Designing a minibinder against a Pseudomonas OmpA-like domain

A tyrosine sits on one helix of our target, an OmpA-like domain-containing protein from Pseudomonas, with an arginine two turns along and two loops nearby. We approach this site with a 63-residue minibinder. Nothing here has been tested at the bench: the structures and all effects on binding are a model's predictions.

The target sequence: MAGAVVGTLICYAQDGDQDGDGVFDRRDRCPDTPPNTPVRHNGCPLPTYPDQAPEPAVEAAEPVRVELDVKFDYDKSVVKEESKADIKAVADFMSQYPQTTTTVEGHTDSNGSDAYNQGLSERRANAVRDVLVNQYGVAGDRVSSVGYGESRPVADNNTDEGRAVNRRVEASVEAQPAP

The starting binder: QYSFYDIFKGKSKEEAKKLAKEMFEEYKKKGEYAMAMNLAGYMEDNYGIDDFDYEPYKPYVLQ

Backbone model:
């Protein structure tokens, strides 16, 4: 029984040489090989190594990001001093990546009317934006603010603990480092 | 309804305060307590004006 052809078996041919590589066409498995190219016995090009190793392709760096989640006390829009460090980290990231922009998103728990909570969420977002812009020097046109009122909970509004999580401002900034 | 930013842009602090007092009284008259409280918050945040006593209206809004 004829054995299986294994991998890169090289066949020899002496008939016709269509591409001028020294292997005749009827037995040439790679008839399109340019002339004067070193080949295996089957007419296929040998692997070539450049005289100088090609520079490795620069691998694209993964994006980097920073996220912000600032908590607020019930019915307050005051940025607590303990939150300032997290806000500064966002400002420093945006200074390092000057092309970035962000939207600061304000949220409330479900206590209170929809109309009131829309305004409160806007004030919370604006308070964080003001810290970024006025205290830490981020250009104002790089920071937008928006309030969502109570419409985007992330925790259970039926518990005190869940409501405290929902009383928040979120932001996210993502940048692509240079290759 | 127009945003407070649109209503108050271009006004001095004193013009804004005068207009806000009129608006606050109108909200109270109409029973629009959520808007009265939002106006008070806006004036404190943007002008440092805390003259608007909304504590009596919290039970209508924050229950």
């Amino acid at each position: 029984m004829a054995g299986a052809v294994v991998g890169t078996l090289i066949c020899y041919a002496q008939d016709g040489d269509q591409d001028g590589d020294g292997v005749f066409d009827r037995r040439d498995r790679c008839p399109d090989t340019p002339p004067n190219t070193p080949v295996r016995h089957n007419g296929c090009p040998l692997p070539t190594y450049p005289d100088q190793a090609p520079e490795p392709a620069v691998e694209a760096a993964e994006p980097v990001r920073v996220e912000l989640d600032v908590k607020f006390d019930y019915d307050k829009s005051v940025v607590k001093e303990e939150s300032k460090a997290d806000i500064k980290a966002v400002a420093d990231f945006m200074s390092q990546y000057p092309q970035t922009t962000t939207t600061v998103e304000g949220h409330t728990d479900s206590n209170g009317s929809d109309a009131y909570n829309q305004g409160l969420s806007e004030r919370r977002a604006n308070a964080v934006r003001d810290v970024l812009v006025n205290q830490y020097g981020v250009a104002g046109d790089r920071v937008s603010s928006v309030g969502y009122g109570e419409s985007r909970p992330v925790a259970d509004n039926n518990t005190d603990e869940g409501r405290a999580v929902n009383r928040r401002v979120e932001a996210s900034v993502e940048a692509q480092p240079a290759p | 309804q127009y945003s407070f930013y649109d209503i108050f842009k271009g006004k001095s602090k004193e013009e804004a305060k005068k207009l806000a007092k009129e608006m606050f009284e109108e909200y109270k008259k109409k029973g629009e307590y959520a808007m009265a409280m939002n106006l008070a918050g806006y004036m404190e945040d943007n002008y440092g004006i805390d003259d608007f006593d909304y504590e009596p209206y919290k039970p209508y809004v924050l229950q």

Residues numbered up to 63 are the binder's, and all higher numbers are the target's. At the start, Ala34, Met37, Asn38, Val61 and Leu62 gather around that tyrosine, Tyr116. Asn38 also hydrogen-bonds to the arginine, Arg123, and to the backbone of Ala115. Each candidate is made from the best design so far, the incumbent, and compared with it.

1. What happens with Ala34Gly + Leu62Trp + Gln63Asn, in the third helix and the tail? The candidate underperforms badly in silico. Ala34 lies against Ala115 and Tyr116, Leu62 meets Tyr116, and Gln63 grazes Asn111; after the changes, the binder cannot be placed reliably. Glycine removes a methyl group and can loosen a helix, while tryptophan needs extra room, so either may contribute.

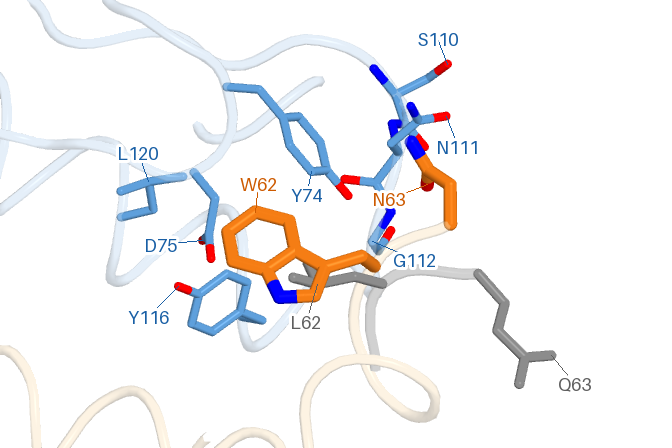
Gln63Asn and Leu62Trp are overlaid on the earlier pose near Asn111 and Tyr116, with old side chains gray, new ones orange and target residues blue. In every panel, a dashed line is a polar contact in that particular model; the text follows the consensus of the predictions, so the two can differ.

2. How about Ala34Leu + Asp45Glu in the third helix, with Lys58Gly in the fourth? This too falls far short in silico, leaving no dependable complex. Asp45 only brushes Ser77 and Arg123, and Lys58 only brushes Asp75. Leucine may crowd the space Ala34 occupies beside Tyr116, but the three changes cannot be separated.

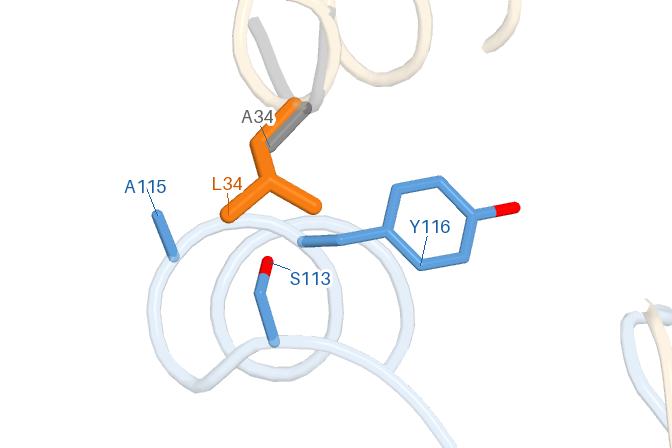
Ala34Leu is overlaid on the earlier pose beside Ser113, Ala115 and Tyr116.

3. What does Met37Trp do by itself, in the third helix? It underperforms by a wide margin in silico. Methionine rests on Tyr116, whereas with tryptophan the binder's position is uncertain. A flexible chain can mould itself to an aromatic ring, and a broad, rigid indole probably cannot fit the same space.

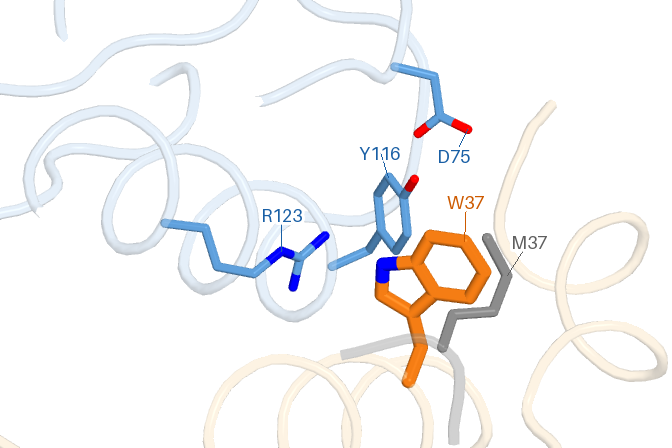
Met37Trp is shown with Asp75, Tyr116 and Arg123.

4. Where does Tyr5Ile + Glu44Arg + Leu62Tyr take us, spanning the first helix, third helix and tail? It outperforms the incumbent in silico and replaces it. Neither Tyr5 nor Glu44 had a lasting contact. Now Ile5 meets Asn126 and Asp130, while Arg44 lies along Lys76, forms a salt bridge with Asp75 and hydrogen-bonds to its backbone. Tyr62 exchanges leucine's contact with Tyr116 for one with Gly112 and a hydrogen bond to Asp75. Elsewhere, Phe4 and Tyr42 reach Arg123, and Asn38 trades the backbone of Ala115 for that of Leu120. A cation and a hydroxyl both suit acidic Asp75, plausibly offsetting Arg44's closeness to positive Arg123, but the credit belongs to the set.

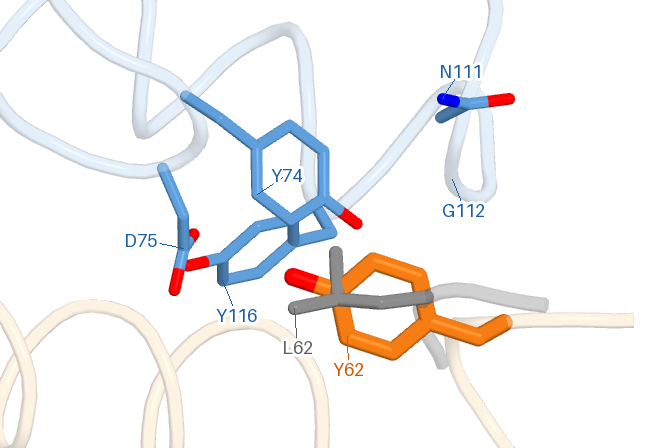
Leu62Tyr is shown with Tyr74, Asp75, Gly112 and Tyr116.

5. And Ala34Met + Gly41Asp + Tyr42Arg, all in the third helix? In silico it underperforms severely, with no trustworthy placement. Ala34 sits against Ala115 and Tyr116, Gly41 skims Arg123, and Tyr42 leans on it. Two very small residues grow, and a positive charge replaces a ring beside the target's arginine, so crowding and repulsion are both plausible.

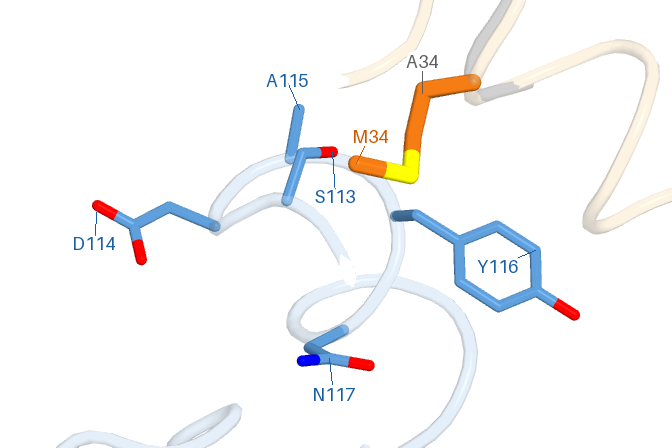
Ala34Met is overlaid on the earlier pose near Ala115 and Tyr116.

6. Staying in that helix, what follows from Asn38Trp + Tyr42Phe + Arg44Glu? The candidate heavily underperforms in silico. Asn38 nestles against Tyr116 and Gly119, hydrogen-bonding to Arg123 and the backbones of Tyr116 and Leu120. Tryptophan is unlikely to reproduce that network, and glutamate would oppose Asp75 where Arg44 attracts it. Phenylalanine at least keeps a ring for Arg123, but no credible complex emerges to inspect.

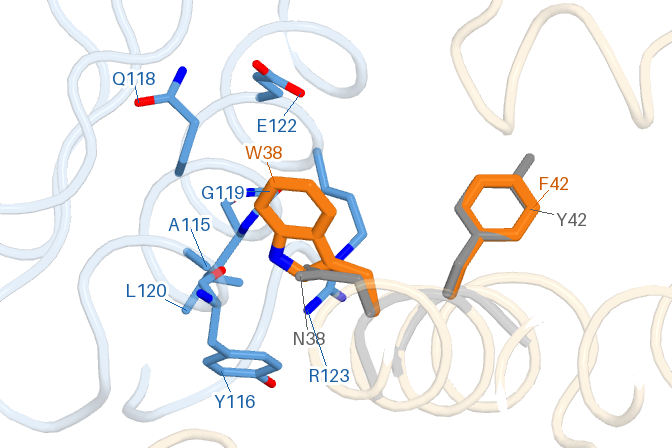
Asn38Trp and Tyr42Phe are overlaid on the earlier pose near Tyr116, Gly119, Leu120 and Arg123.

7. How does Arg44Phe + Tyr60Phe + Tyr62Ile fare, across the last two helices and the tail? It trails the incumbent by a long way in silico, and its docking is unresolved. Tyr60 hardly reaches Ser113, but Arg44 and Tyr62 both bond to Asp75. Their nonpolar replacements offer that carboxylate neither a charge nor a side-chain donor, which may explain the loss.

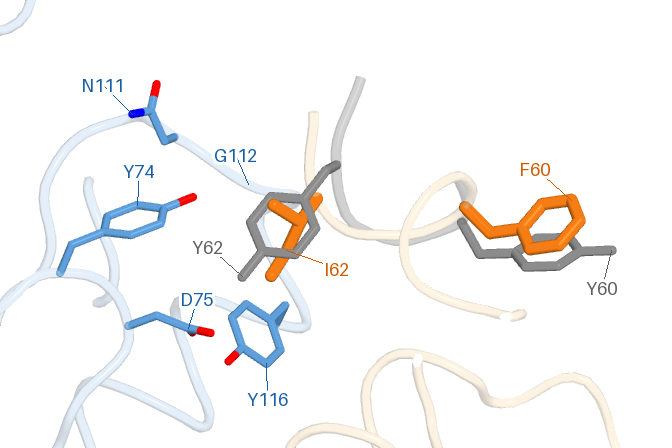
Tyr62Ile and Tyr60Phe are shown with Asp75, Gly112 and Tyr116.

8. What of Val61Leu alone, in the fourth helix? It outperforms in silico and becomes the incumbent. Both residues touch Tyr116 and make a backbone-to-backbone hydrogen bond with Ser113, while Tyr62 loses its contact with Gly112. Leucine generally suits helices better than valine, but the contacts do not explain the gain.

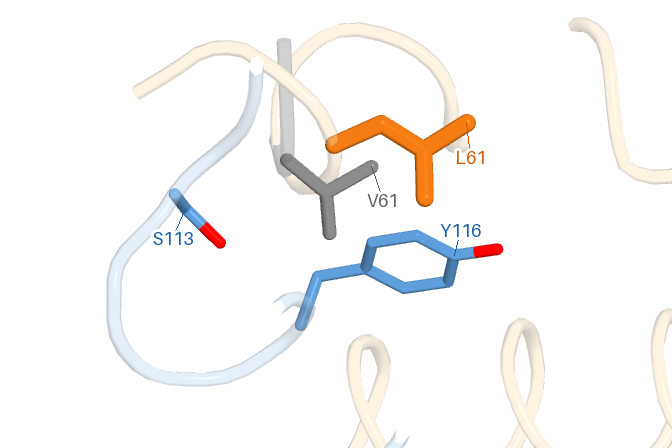
Val61Leu is shown with Ser113 and Tyr116.

9. Now take Ile5Val + Tyr42Ile + Tyr62Asp, in the first helix, third helix and tail: what results? It underperforms sharply in silico, and the binder shifts. Val5 keeps Asn126 but not Asp130, and Ile42 still meets Arg123. Tyr62, by now just grazing Ser113, gives way to an aspartate with no stable partner. Arg123 also loses its contact with Phe4 and its hydrogen bond to Asn38's backbone. A looser hold on Arg123, or new negative charge near Asp75, could be responsible.

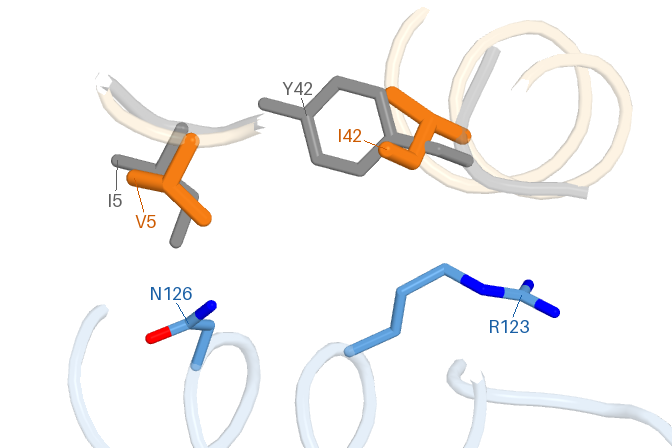
Ile5Val and Tyr42Ile are shown near Arg123 and Asn126, with the old binder laid onto the new pose.

10. What comes of Phe4Ile in the first helix joined with the fourth, as Phe4Ile + Pro56Lys + Leu61Val? This candidate outperforms in silico and takes over as incumbent. Ile4 gives up phenylalanine's contact with Arg123, position 56 has no regular partner either way, and Val61 keeps Ser113 and Tyr116. The binder shifts: Tyr54 gains hydrogen bonds to Asp75 and Tyr116, Ile5 moves from Asp130 to Glu122, and Asn38's backbone lets go of Arg123. The benefit seems indirect, perhaps because removing proline lets the fourth helix settle differently, though no candidate tests that alone.

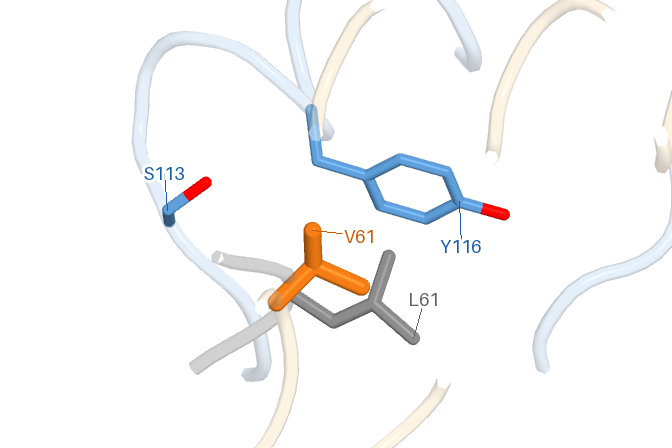
Leu61Val is shown with Ser113 and Tyr116.

11. What difference does Asp45Asn make, in the third helix? A large one: it underperforms in silico and has no reliable pose. In this incumbent, Asp45 forms a salt bridge with Arg123, hydrogen-bonds to Ser77's side chain and backbone, and touches Val78. Asparagine is nearly the same shape but neutral, so the carboxylate itself appears to matter.

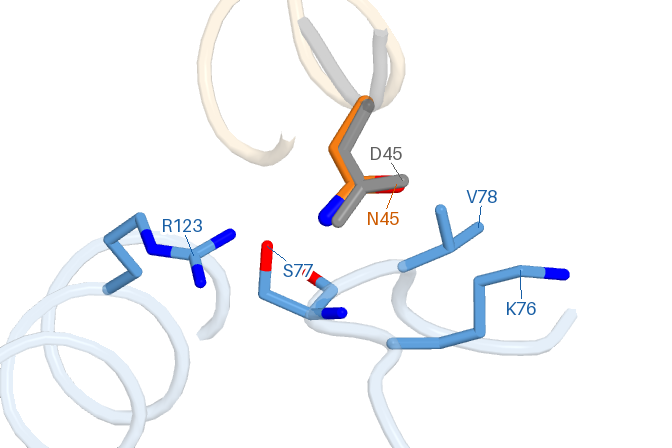
Asp45Asn is overlaid on the earlier pose near Ser77, Val78 and Arg123.

12. How does that helix respond to Ala34Val + Arg44Pro + Asp45Ile? The candidate underperforms drastically in silico and cannot be docked with confidence. The charges that pair with Asp75 and Arg123 both disappear, proline tends to break helices, and valine adds a branch beside Ala115 and Tyr116. After the previous candidate, losing Asp45 might suffice.

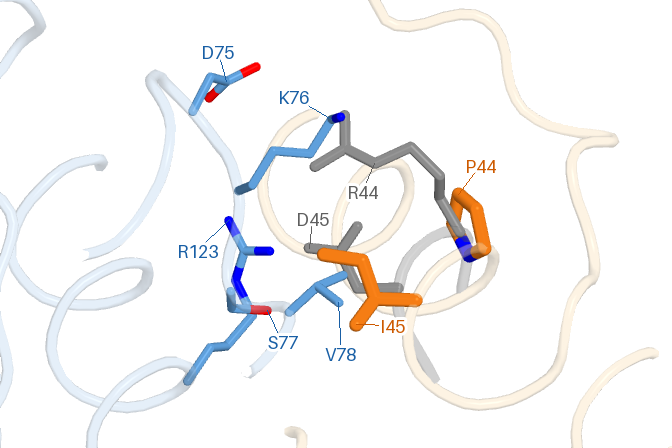
Asp45Ile and Arg44Pro are overlaid on the earlier pose near Asp75, Ser77 and Arg123.

13. What about Met37Lys + Asn38Asp in the third helix, together with the tail, as Met37Lys + Asn38Asp + Tyr62Leu? It lands far below the incumbent in silico, its placement doubtful. Lysine brings charge where methionine covers Tyr116, and aspartate lacks the amide donor that Asn38 can offer backbone carbonyls. Tyr62 now nestles among Tyr74, Asp75, Asn111, Gly112 and Tyr116, and leucine cannot replace its hydrogen bond to Asp75. Any of these could hurt.

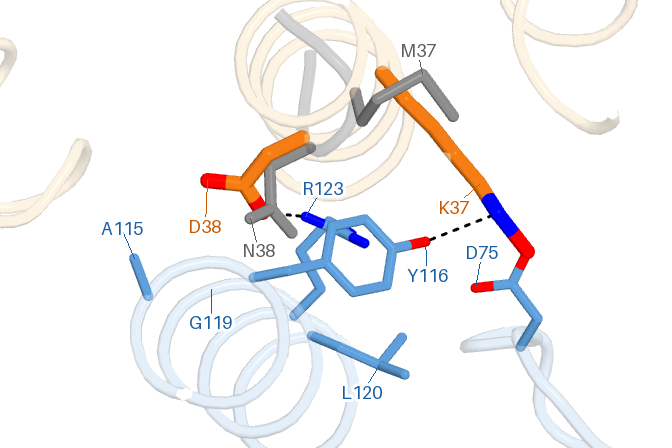
Asn38Asp and Met37Lys are shown with Tyr116, Gly119, Leu120 and Arg123.

14. In the fourth helix and tail, what does Tyr54Phe + Val61Gln + Tyr62Phe bring? It underperforms in silico, plainly but less severely. Phe54 loses the hydrogen bonds to Asp75 and Tyr116, and Phe62 retains only Asn111 and Gly112. Gln61 preserves valine's contacts and adds a hydrogen bond to Asp75, apparently too little to compensate. The tyrosine hydroxyls are the likeliest loss.

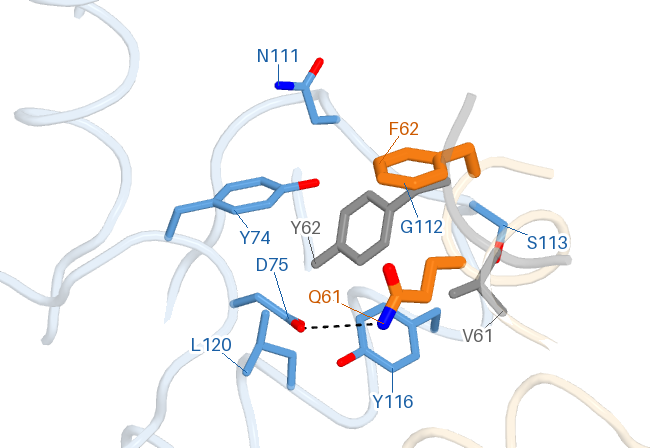
Tyr62Phe and Val61Gln are shown with Asp75, Asn111, Gly112, Ser113 and Tyr116.

15. What does Arg44Tyr do on its own, in the third helix? The incumbent clearly outperforms it in silico. Tyrosine merely brushes Lys76, arginine's salt bridge and backbone hydrogen bond with Asp75 are gone, and Ile5 slips off Glu122. Pairing with Asp75 therefore seems worth the repulsion from nearby Arg123.

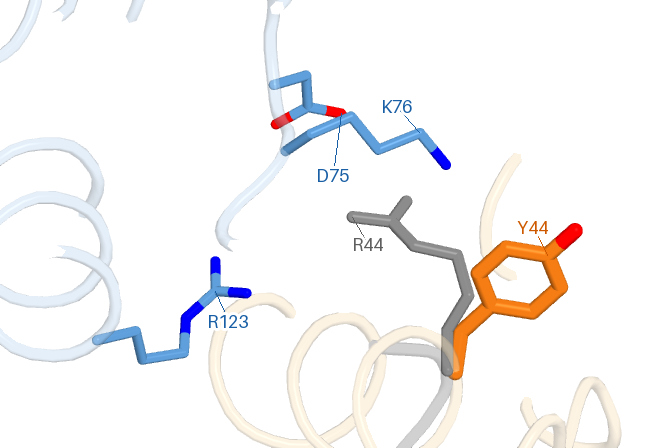
Arg44Tyr is shown with Asp75, Lys76 and Arg123.

16. And Ile5Val alone, in the first helix? The two designs run about level in silico, so the incumbent stays. Valine keeps Asn126 and touches Arg123 in place of Glu122. Either branched side chain seems adequate, hinting that the ninth candidate suffered from its other changes, although its background differed.

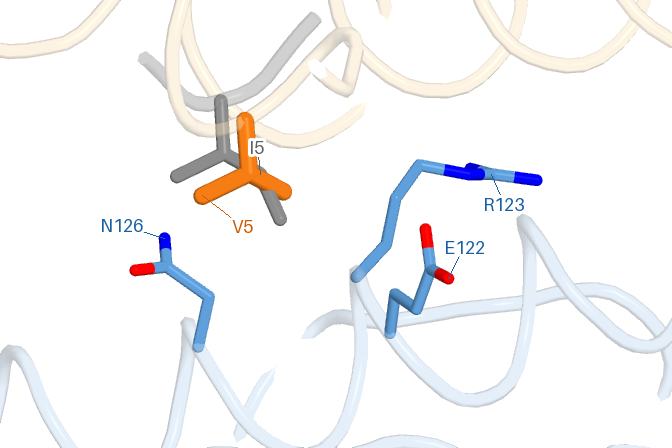
Ile5Val is shown with Glu122, Arg123 and Asn126.

17. Where does Tyr42Leu + Arg44Tyr + Val61Asn leave us, in the third and fourth helices? It underperforms greatly in silico, with no convincing complex. The changes remove Tyr42's ring from Arg123, Arg44's charge from Asp75 and Val61's nonpolar surface from Tyr116. Arg44Tyr alone cost less, so the other two probably deepen the damage.

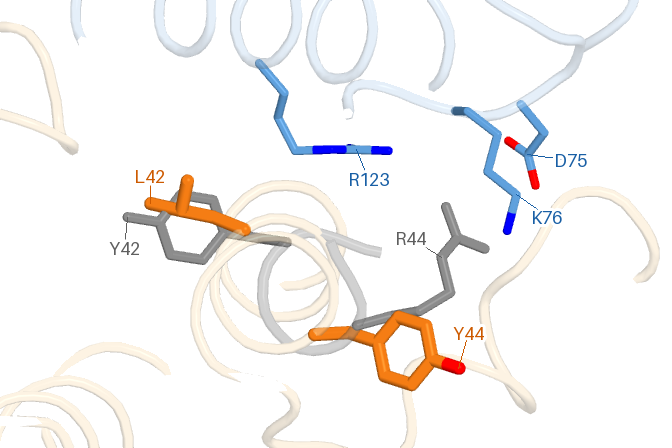
Arg44Tyr and Tyr42Leu are shown with Asp75, Lys76 and Arg123.

The tenth candidate is the overall best, carrying Phe4Ile + Tyr5Ile + Glu44Arg + Pro56Lys + Leu62Tyr, with valine restored at 61. It far outperforms the start in silico, and its interface is predicted with confidence, although Lys9 sits near the like-charged Arg129.

The final binder: QYSIIDIFKGKSKEEAKKLAKEMFEEYKKKGEYAMAMNLAGYMRDNYGIDDFDYEKYKPYVYQ

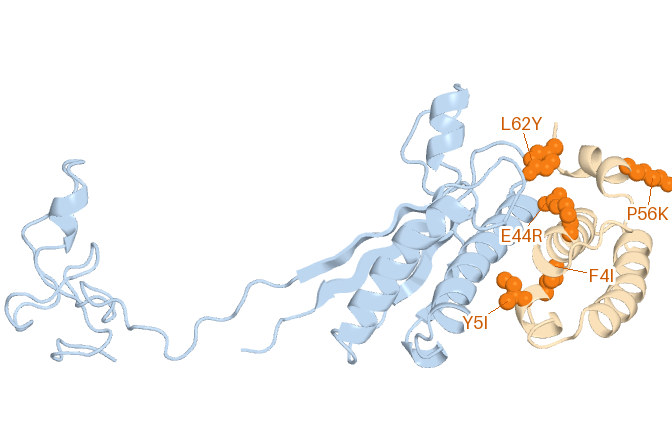
The whole final complex shows the target in pale blue, the binder in pale orange and side chains that differ from the start as orange spheres.

So what does this target want? The predictions favor complementary charges side by side: Arg44 for Asp75, and Asp45 for Arg123 and Ser77. Around Tyr116 they favor a flexible Met37, an amide at 38 and a small Ala34, although 34 and 38 were only changed alongside other positions. They also favor tyrosines at 54 and 62 to hydrogen-bond with Asp75, and Tyr42 against Arg123, again on evidence from combined changes. Valine or leucine serves at 61, whose backbone bonds to Ser113, and isoleucine or valine at 5, beside Asn126. They count against tryptophan at 37, neutralizing 44 or 45, and, more tentatively, stripping the hydroxyls from 54 and 62.